The target was the 10 kDa chaperonin from Eutetramitia.

Target sequence: MSSRLRKLVPLFDRVLIKRVKVPEATQIQGIYVPESAKTKQNPEGEVVAVGDKVSLKVGDKVLLPEYEGGKVKFDGEQFDMYREDEILCKISEQ

Starting antibody Fv, numbered sequentially along each chain: VH: QVQLVQSGAEVKKPGSSVKVSCKASGYTFTDYYMHWVRQAPGQGLEWMGWINPEDGDTQYNEKFKGRVTITADKSTSTAYMELSSLRSEDTAVYYCARELYGPYYWGQGTTVTVSS VL: DIQMTQSPSSLSASVGDRVTITCKASQNIDKDLAWYQQKPGKAPKSLISSAKNLASGVPSRFSGSGSGTDFTLTISSLQPEDFATYFCQQDYSESGTFGQGTKVEIK

A model of the two together, with the target as the first chain:
């Protein structure tokens, strides 16, 4: 039986986010790169579901706070749940 | 940018098979389900099945079960749909579409023509 | 099987008109309904999910409503780029069935 018969529906101003996975650091021919990349960026995510009081749209790309949202595991998938006012910015698509 | 780029049009004889590819970019391939949907000329859309690229789990429309095989290659971020024992009524545009609880994001479509 | 019946099958309208398209499900599907726009020779484009939630990048002149069996897509002021075919889809079951479409044409 498929595990896809059910859906998560966020309540109120909650937003279900799929965080963008950060690729593993790529070595440049054995040269240590992490020092030149000390500047961290805030995590990014995609909005996958929204509550009734949310202005963000499903499919929006967003910039997230440095802290993790509420972790959600459902049907073998992992998501982060935020309140909308915790999300920093929409990322415009060019 | 999210993009789904499908393989080119195909002309096939009845009884043969077709394998359509769908290369994903601009997102984490394994985080989203990939659906296959077809549209016969002048007709509506017909769901064929999905794959979860993370673990290879699949589900098929019973109408096509036994003739359709959906696979995914994580290393190339590419999904495939193979339809066997082709008939003239399988002539259609075949779409891949990405989904995770939200609206589908569609590939450009692949026209498959089955004729003698 | 959940059957989705759209009406009308086609309509003619002018730029600026308010357009309403309906979709009826053969059983209660809660709010598990999506709307798509398709232009000739192009793939469908997602407009609305969960009956009323606009997808990213979709103009606010599009809106959706309904629950249970009766659903409506509304375009408040038709624009030249809105002449297309519109499909509903239930996603209540895994097989996800589509309506037959509503063609919106220039009057």
């Amino acid at each position: 039986m498929s595990s896809r018969l059910r859906k998560l529906v966020p309540l109120f101003d909650r937003v279900l986010i799929k965080r963008v996975k950060v690729p593993e650091a790529t070595q440049i021919q054995g040269i240590y790169v992490p020092e030149s990349a000390k500047t961290k960026q805030n995590p990014e995510g995609e909005v996958v579901a929204v509550g009734d009081k949310v202005s963000l749209k499903v499919g929006d790309k967003v910039l997230l706070p440095e802290y993790e949202g509420g972790k959600v595991k459902f049907d073998g998938e992992q998501f982060d749940m935020y309140r909308e006012d915790e999300i920093l910015c929409k990322i415009s698509e060019q | 940018q999210v993009q789904l780029v499908q393989s080119g049009a195909e002309v096939k004889k009845p009884g043969s098979s077709v394998k359509v590819s769908c290369k994903a970019s601009g997102y984490t391939f394994t985080d989203y389900y990939m659906h296959w949907v077809r549209q016969a000329p002048g007709q509506g859309l017909e769901w064929m099945g999905w794959i979860n690229p993370e673990d290879g789990d699949t589900q098929y429309n019973e109408k096509f079960k036994g003739r359709v095989t959906i696979t995914a290659d994580k290393s190339t971020s590419t999904a495939y749909m193979e339809l066997s024992s082709l008939r003239s009524e399988d002539t259609a545009v075949y779409y891949c579409a990405r989904e995770l609880y939200g609206p589908y994001y569609w590939g450009q479509g692949t026209t498959v023509t089955v004729s003698s | 099987d959940i059957q989705m019946t759209q009406s009308p099958s086609s309509l003619s309208a002018s730029v600026g008109d308010r357009v309403t398209i309906t979709c009826k499900a053969s059983q209660n599907i809660d709010k598990d309904l999506a709307w798509y726009q398709q232009k000739p020779g192009k793939a469908p484009k997602s407009l609305i999910s969960s009956a009323k939630n606009l997808a990213s990048g979709v103009p606010s002149r599009f809106s959706g409503s309904g629950s249970g069996t009766d659903f409506t897509l509304t375009i408040s002021s038709l624009q030249p780029e809105d002449f297309a075919t519109y499909f509903c889809q239930q996603d209540y079951s895994e097989s996800g069935t589509f309506g037959q479409g509503t063609k919106v044409e220039i009057k």

All structures and binding effects described here were computed, not measured.

The first candidate combined heavy G26S with light Y92V and ranked level with the starting design, which remained the current lead. Heavy Gly26 had only grazed target Lys61, and serine made no lasting contact. Light Tyr92 had brushed target Leu5 and Lys7, while valine brushed Arg4 and Leu5. Both positions appeared peripheral.

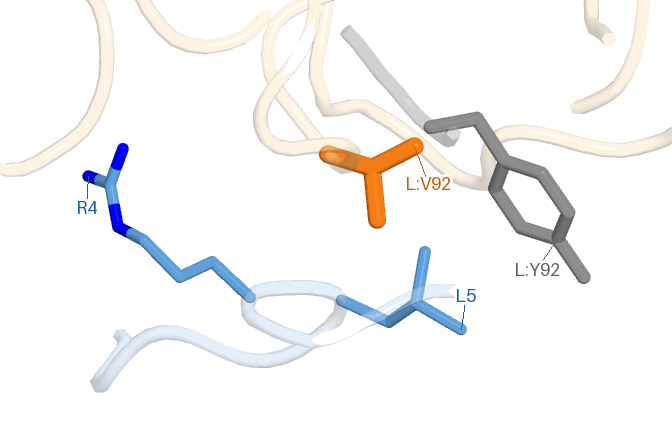
Light Y92V near target Arg4 and Leu5, with the old side chain gray, the new one orange and target residues blue. These views use one predicted model apiece and draw its polar contacts as dashes; a bond that most other predictions lack is treated as absent in the text.

Heavy Y32L with heavy Y101V underperformed in silico. Heavy Tyr32 had hydrogen-bonded to target Glu46; in a shifted pose, leucine lay against Lys18, Glu77 and Phe79 instead. Heavy Val101 still touched target Phe79, as the tyrosine had, but light Asp32 lost its salt bridge to target Lys7. Removing either aromatic ring could have unsettled the fit.

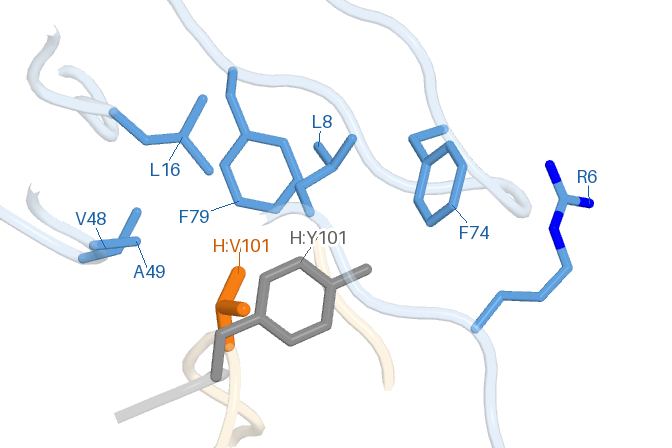
Heavy Y101V among target residues including Leu8, Leu16, Val48 and Phe79.

A candidate carrying heavy Y32L, light D32Y and light S56G scored far below the current lead. It could not be placed reliably on the target, so only the old contacts offered clues. The substitutions removed the heavy Tyr32 hydroxyl that bonded to target Glu46, the light Asp32 charge that paired with Lys7, and the light Ser56 hydroxyl beside Asp60. These polar losses may have added up.

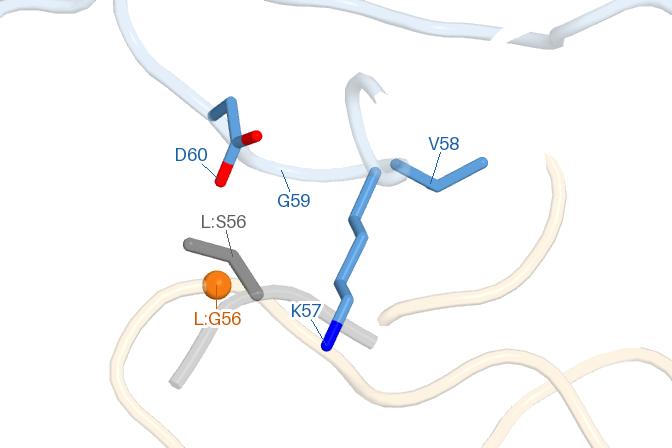
Light S56G beside target Lys57, Val58, Gly59 and Asp60.

Heavy T30I, heavy Y32L and light N53S together ranked worse. None of the new residues held a steady target contact. Heavy Thr30 and light Asn53 had merely skimmed target Lys21 and Val50, respectively, so losing heavy Tyr32 beside target Glu46 seemed the likeliest cause, although it was not tested alone.

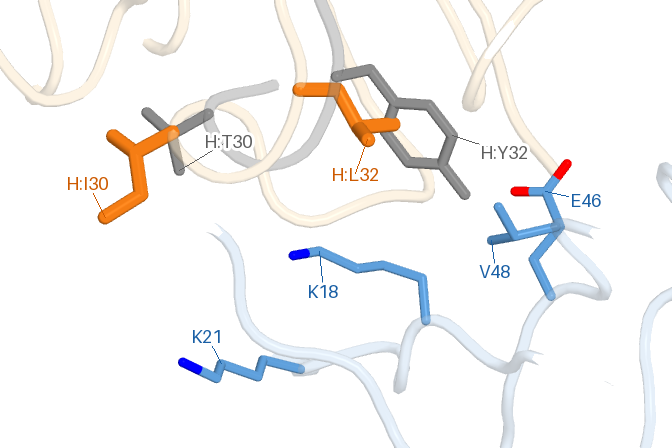
Heavy Y32L and T30I with target Lys18, Lys21, Glu46 and Val48.

Pairing heavy R98G with heavy P103E gave a candidate that ranked far worse, with no dependable pose. Heavy Arg98 had formed a salt bridge with target Glu46, and heavy Pro103 had rested on target Val58. Removing a positive partner for Glu46 while adding a carboxylate near a hydrophobic side chain plausibly suited neither site.

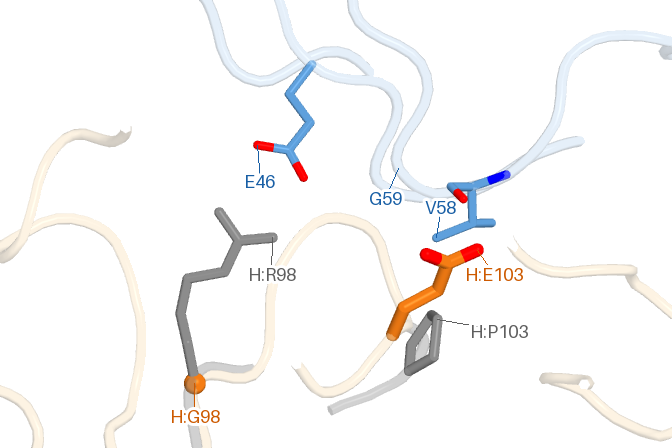
Heavy R98G and P103E, laid onto the earlier design's pose, with target Glu46, Val58 and Gly59.

Heavy Y32F, heavy Y101F and light S49A scored on a par with the current lead and were not kept. Heavy Phe32 gave up the hydrogen bond to target Glu46 and packed against Val48. Heavy Phe101 retained target Phe79 and also reached Lys7, Leu8, Leu16 and Phe74, while light Ala49 lost a faint touch on Val58. This suggested that the rings at both heavy positions mattered more than their hydroxyls.

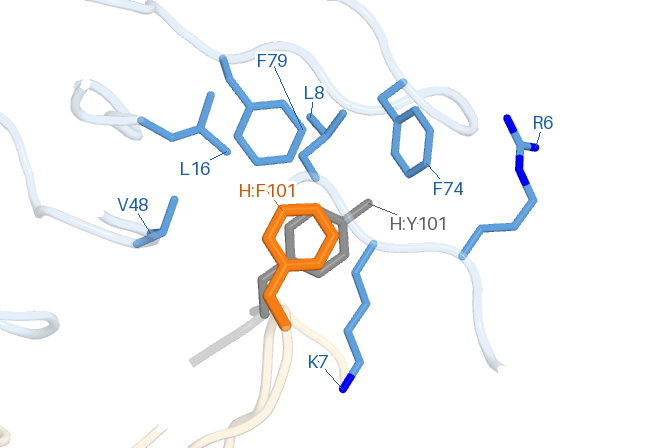
Heavy Y101F among target residues including Lys7, Leu8, Leu16, Phe74 and Phe79.

The candidate with heavy Y33N, L100R and P103T underperformed by a wide margin, and its placement was uncertain. Heavy Tyr33 had lain against target Arg4, heavy Leu100 against Lys18 and Phe79, and heavy Pro103 against Val58. Each substitution made a packing residue more polar, and the new arginine may also have been repelled by target Lys18.

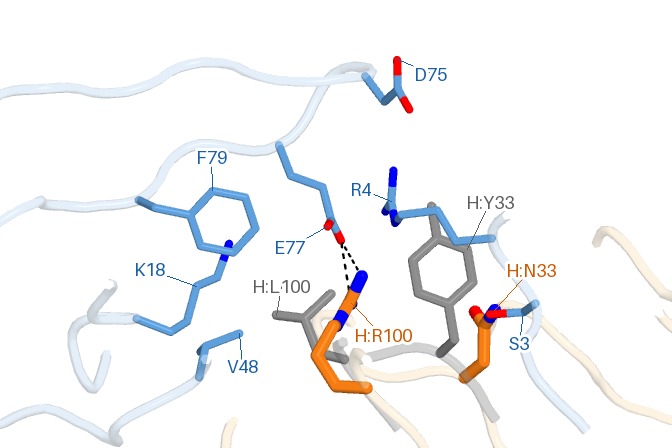
Heavy L100R and Y33N with target residues including Arg4, Lys18, Glu77 and Phe79.

Heavy Y33D, heavy Q59H and light E94I left the ranking essentially unchanged, and the current lead stood. Heavy Asp33 replaced packing on target Arg4 with a salt bridge but sat near the negative Glu77, so attraction and repulsion may have cancelled. Light Ile94 contacted target Leu5 as glutamate had, and heavy position 59 made no steady contact either way.

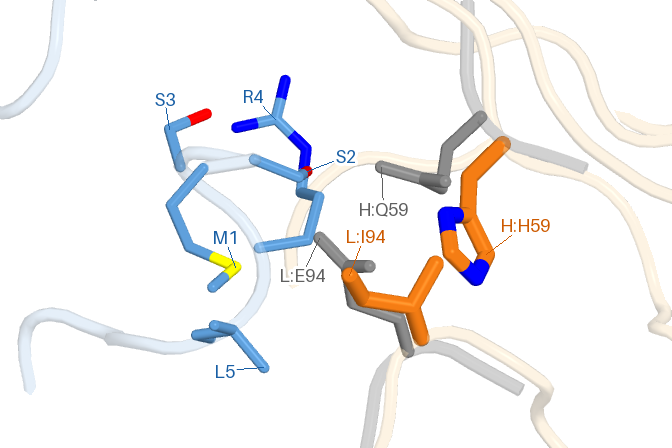
Light E94I and heavy Q59H near target residues Met1 through Leu5.

Heavy P103L, light D91L and light Y92N outperformed in silico, and this candidate became the current lead. Light Leu91 kept the backbone hydrogen bond to target Lys7 but lost the aspartate's salt bridge and packing. Heavy Leu103 left target Val58, and light Asn92 only grazed Arg4 and Leu5.

Elsewhere, heavy Leu100 gained target Val48, while heavy Tyr101 traded Phe79 for Leu16 and a hydrogen bond to the Leu8 backbone. Better hydrophobic seating may have helped, but those Tyr101 contacts had also appeared in candidates that did not improve, so the gain was not fully explained.

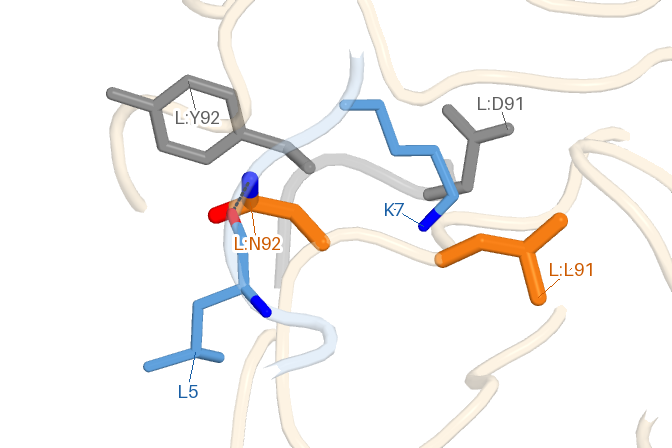
Light D91L and Y92N beside target Leu5 and Lys7.

On that background, light L54W with light E94L scored below the current lead. Light Trp54 preserved the leucine's packing on target Lys57 and backbone bond to Val58. Light Leu94 kept target Leu5 and added a backbone bond to Arg4. However, light Asn53 lost its contacts with target Val50 and Val58, perhaps displaced by the bulky tryptophan next to it.

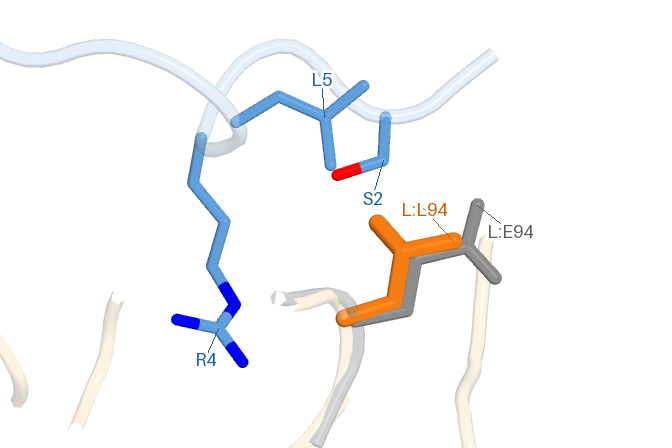
Light E94L with target Ser2, Arg4 and Leu5.

Heavy Y32S, heavy D57T and light D32S ranked worse as a group. Heavy Ser32 no longer reached target Glu46, and light Ser32 exchanged a salt bridge with Lys7 for glancing contact. Heavy Thr57 lost only a marginal touch on target Ser2. Heavy Glu99 picked up target Lys7, but this apparently did not offset the losses, which included heavy Leu100 leaving Lys18 and Phe79.

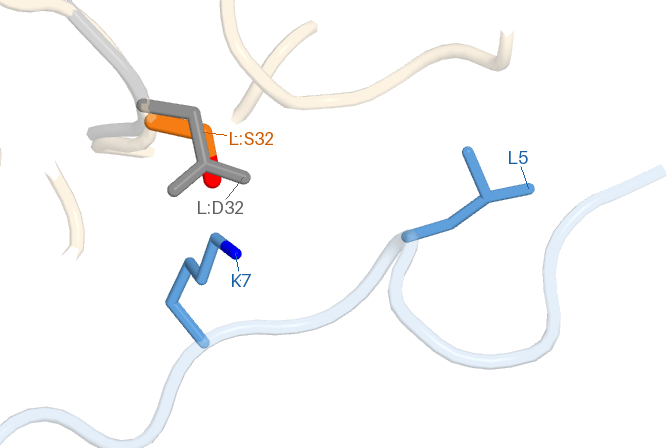
Light D32S next to target Leu5 and Lys7.

Heavy Y104R plus light S56R scored far below the current lead and yielded no trustworthy complex. Heavy Tyr104 had packed against target Val58. Light Ser56 had bonded backbone to backbone with that valine and hydrogen-bonded to target Asp60. Although arginine could in principle pair with Asp60, long charged side chains probably fitted this close approach poorly.

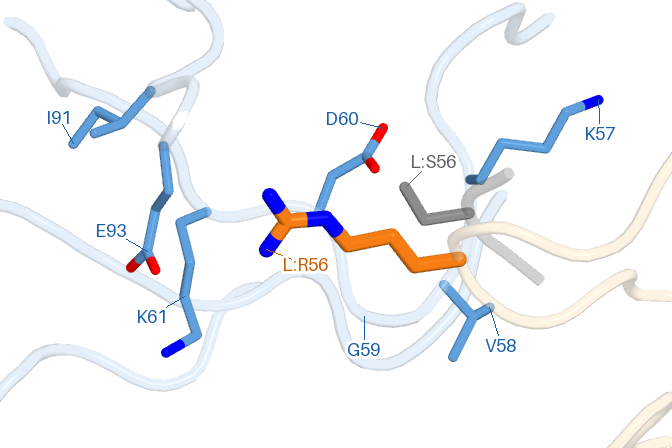
Light S56R with target Lys57 through Lys61, Ile91 and Glu93.

With heavy T28V and R98F, the candidate ranked far worse and its pose was unresolved. Heavy Thr28 had scarcely touched target Lys21 in the current lead, whereas heavy Arg98 still paired with Glu46. Phenylalanine, like glycine earlier, could not supply that charge, making the salt bridge the likelier loss.

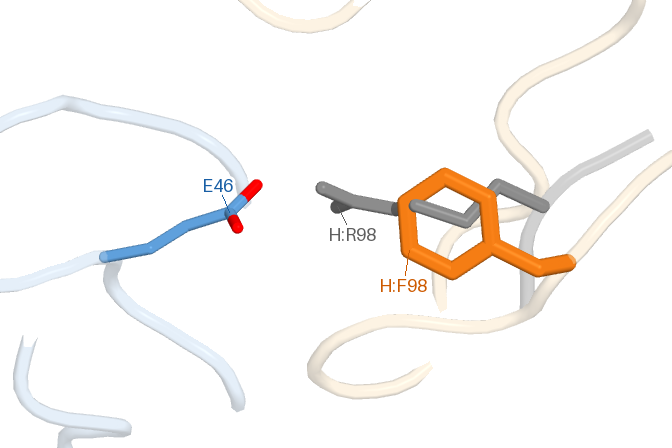
Heavy R98F, laid onto the earlier design's pose, beside target Glu46.

Heavy G102F with light S95P scored above the current lead, and both substitutions were carried forward. Neither original residue had steadily contacted the target; heavy Phe102 just reached target Val58, and light Pro95 stayed clear. Contacts around target Lys18 rearranged, with heavy Tyr32 packing there in place of heavy Asp31 and Leu100, and Asp31 adding a backbone hydrogen bond. Direct contacts explained little, though removing a glycine and adding a proline may have stiffened the loops.

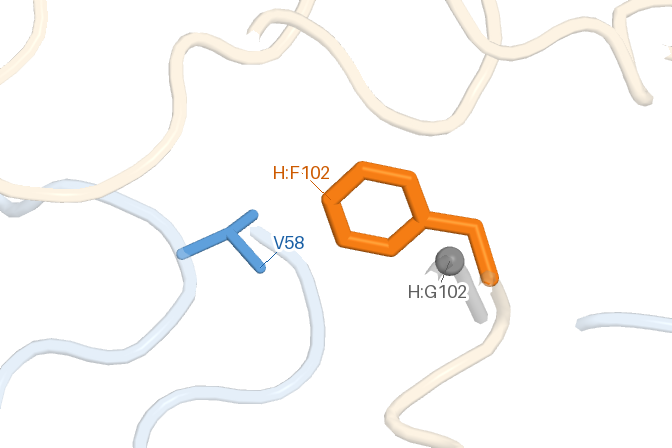
Heavy G102F near target Val58.

Heavy Y104K, light S56E and light S93W underperformed severely in silico, leaving no reliable pose. Heavy Tyr104 had rested on target Gly59, light Ser56 had fitted against Val58 through Asp60, and light Ser93 had only brushed Leu5. Glutamate near target Asp60 would be expected to add repulsion, but losing the tyrosine's ring may have mattered as much.

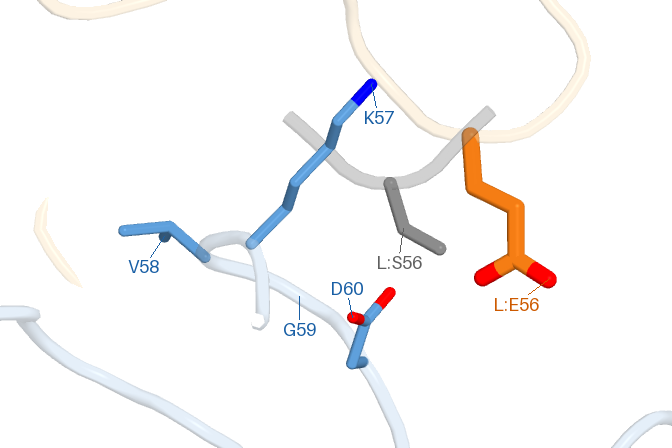
Light S56E alongside target Lys57, Val58, Gly59 and Asp60.

The best design overall carried heavy G102F and P103L with light D91L, Y92N and S95P. It ranked far better than the start in predicted binding, with a confidently modelled interface.

Final sequence: VH: QVQLVQSGAEVKKPGSSVKVSCKASGYTFTDYYMHWVRQAPGQGLEWMGWINPEDGDTQYNEKFKGRVTITADKSTSTAYMELSSLRSEDTAVYYCARELYFLYYWGQGTTVTVSS VL: DIQMTQSPSSLSASVGDRVTITCKASQNIDKDLAWYQQKPGKAPKSLISSAKNLASGVPSRFSGSGSGTDFTLTISSLQPEDFATYFCQQLNSEPGTFGQGTKVEIK

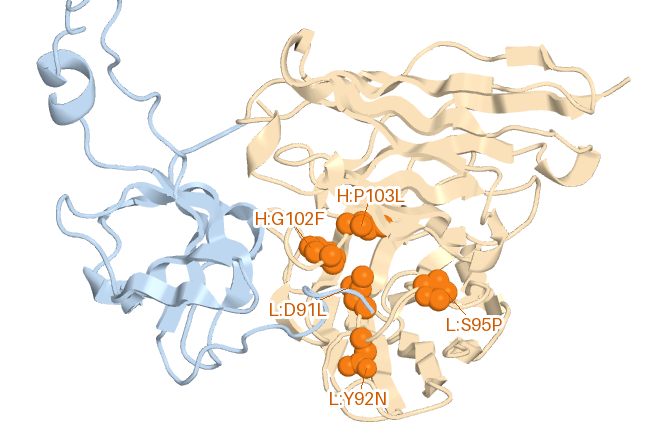
The final complex, with the target pale blue, the binder pale orange and side chains that differ from the start as orange spheres.

For this target, the predictions favored a positive heavy Arg98 opposite target Glu46, with an aromatic ring nearby at heavy position 32. They also favored hydrophobic heavy Leu100 against target Val48 and an aromatic heavy residue 101 against Leu16, Val48 and Phe79. Along target Lys57 to Asp60, the preferred arrangement was a small, polar light Ser56, backbone bonding from it and light Leu54, and packing by heavy Tyr104. Acidic heavy Asp31 and Glu99 met target Lys21 and Arg4, and light Lys52 met target Asp52, although these pairs were never varied.

The predictions disfavored leucine or serine at heavy position 32, loss of heavy Arg98 or light Asp32, positive charges at heavy positions 100 and 104, and glycine or long charged side chains at light position 56. Because substitutions always came in groups, each preference remained an inference. The predicted gains came from changing the third binding loop of each chain while leaving the main anchors in place.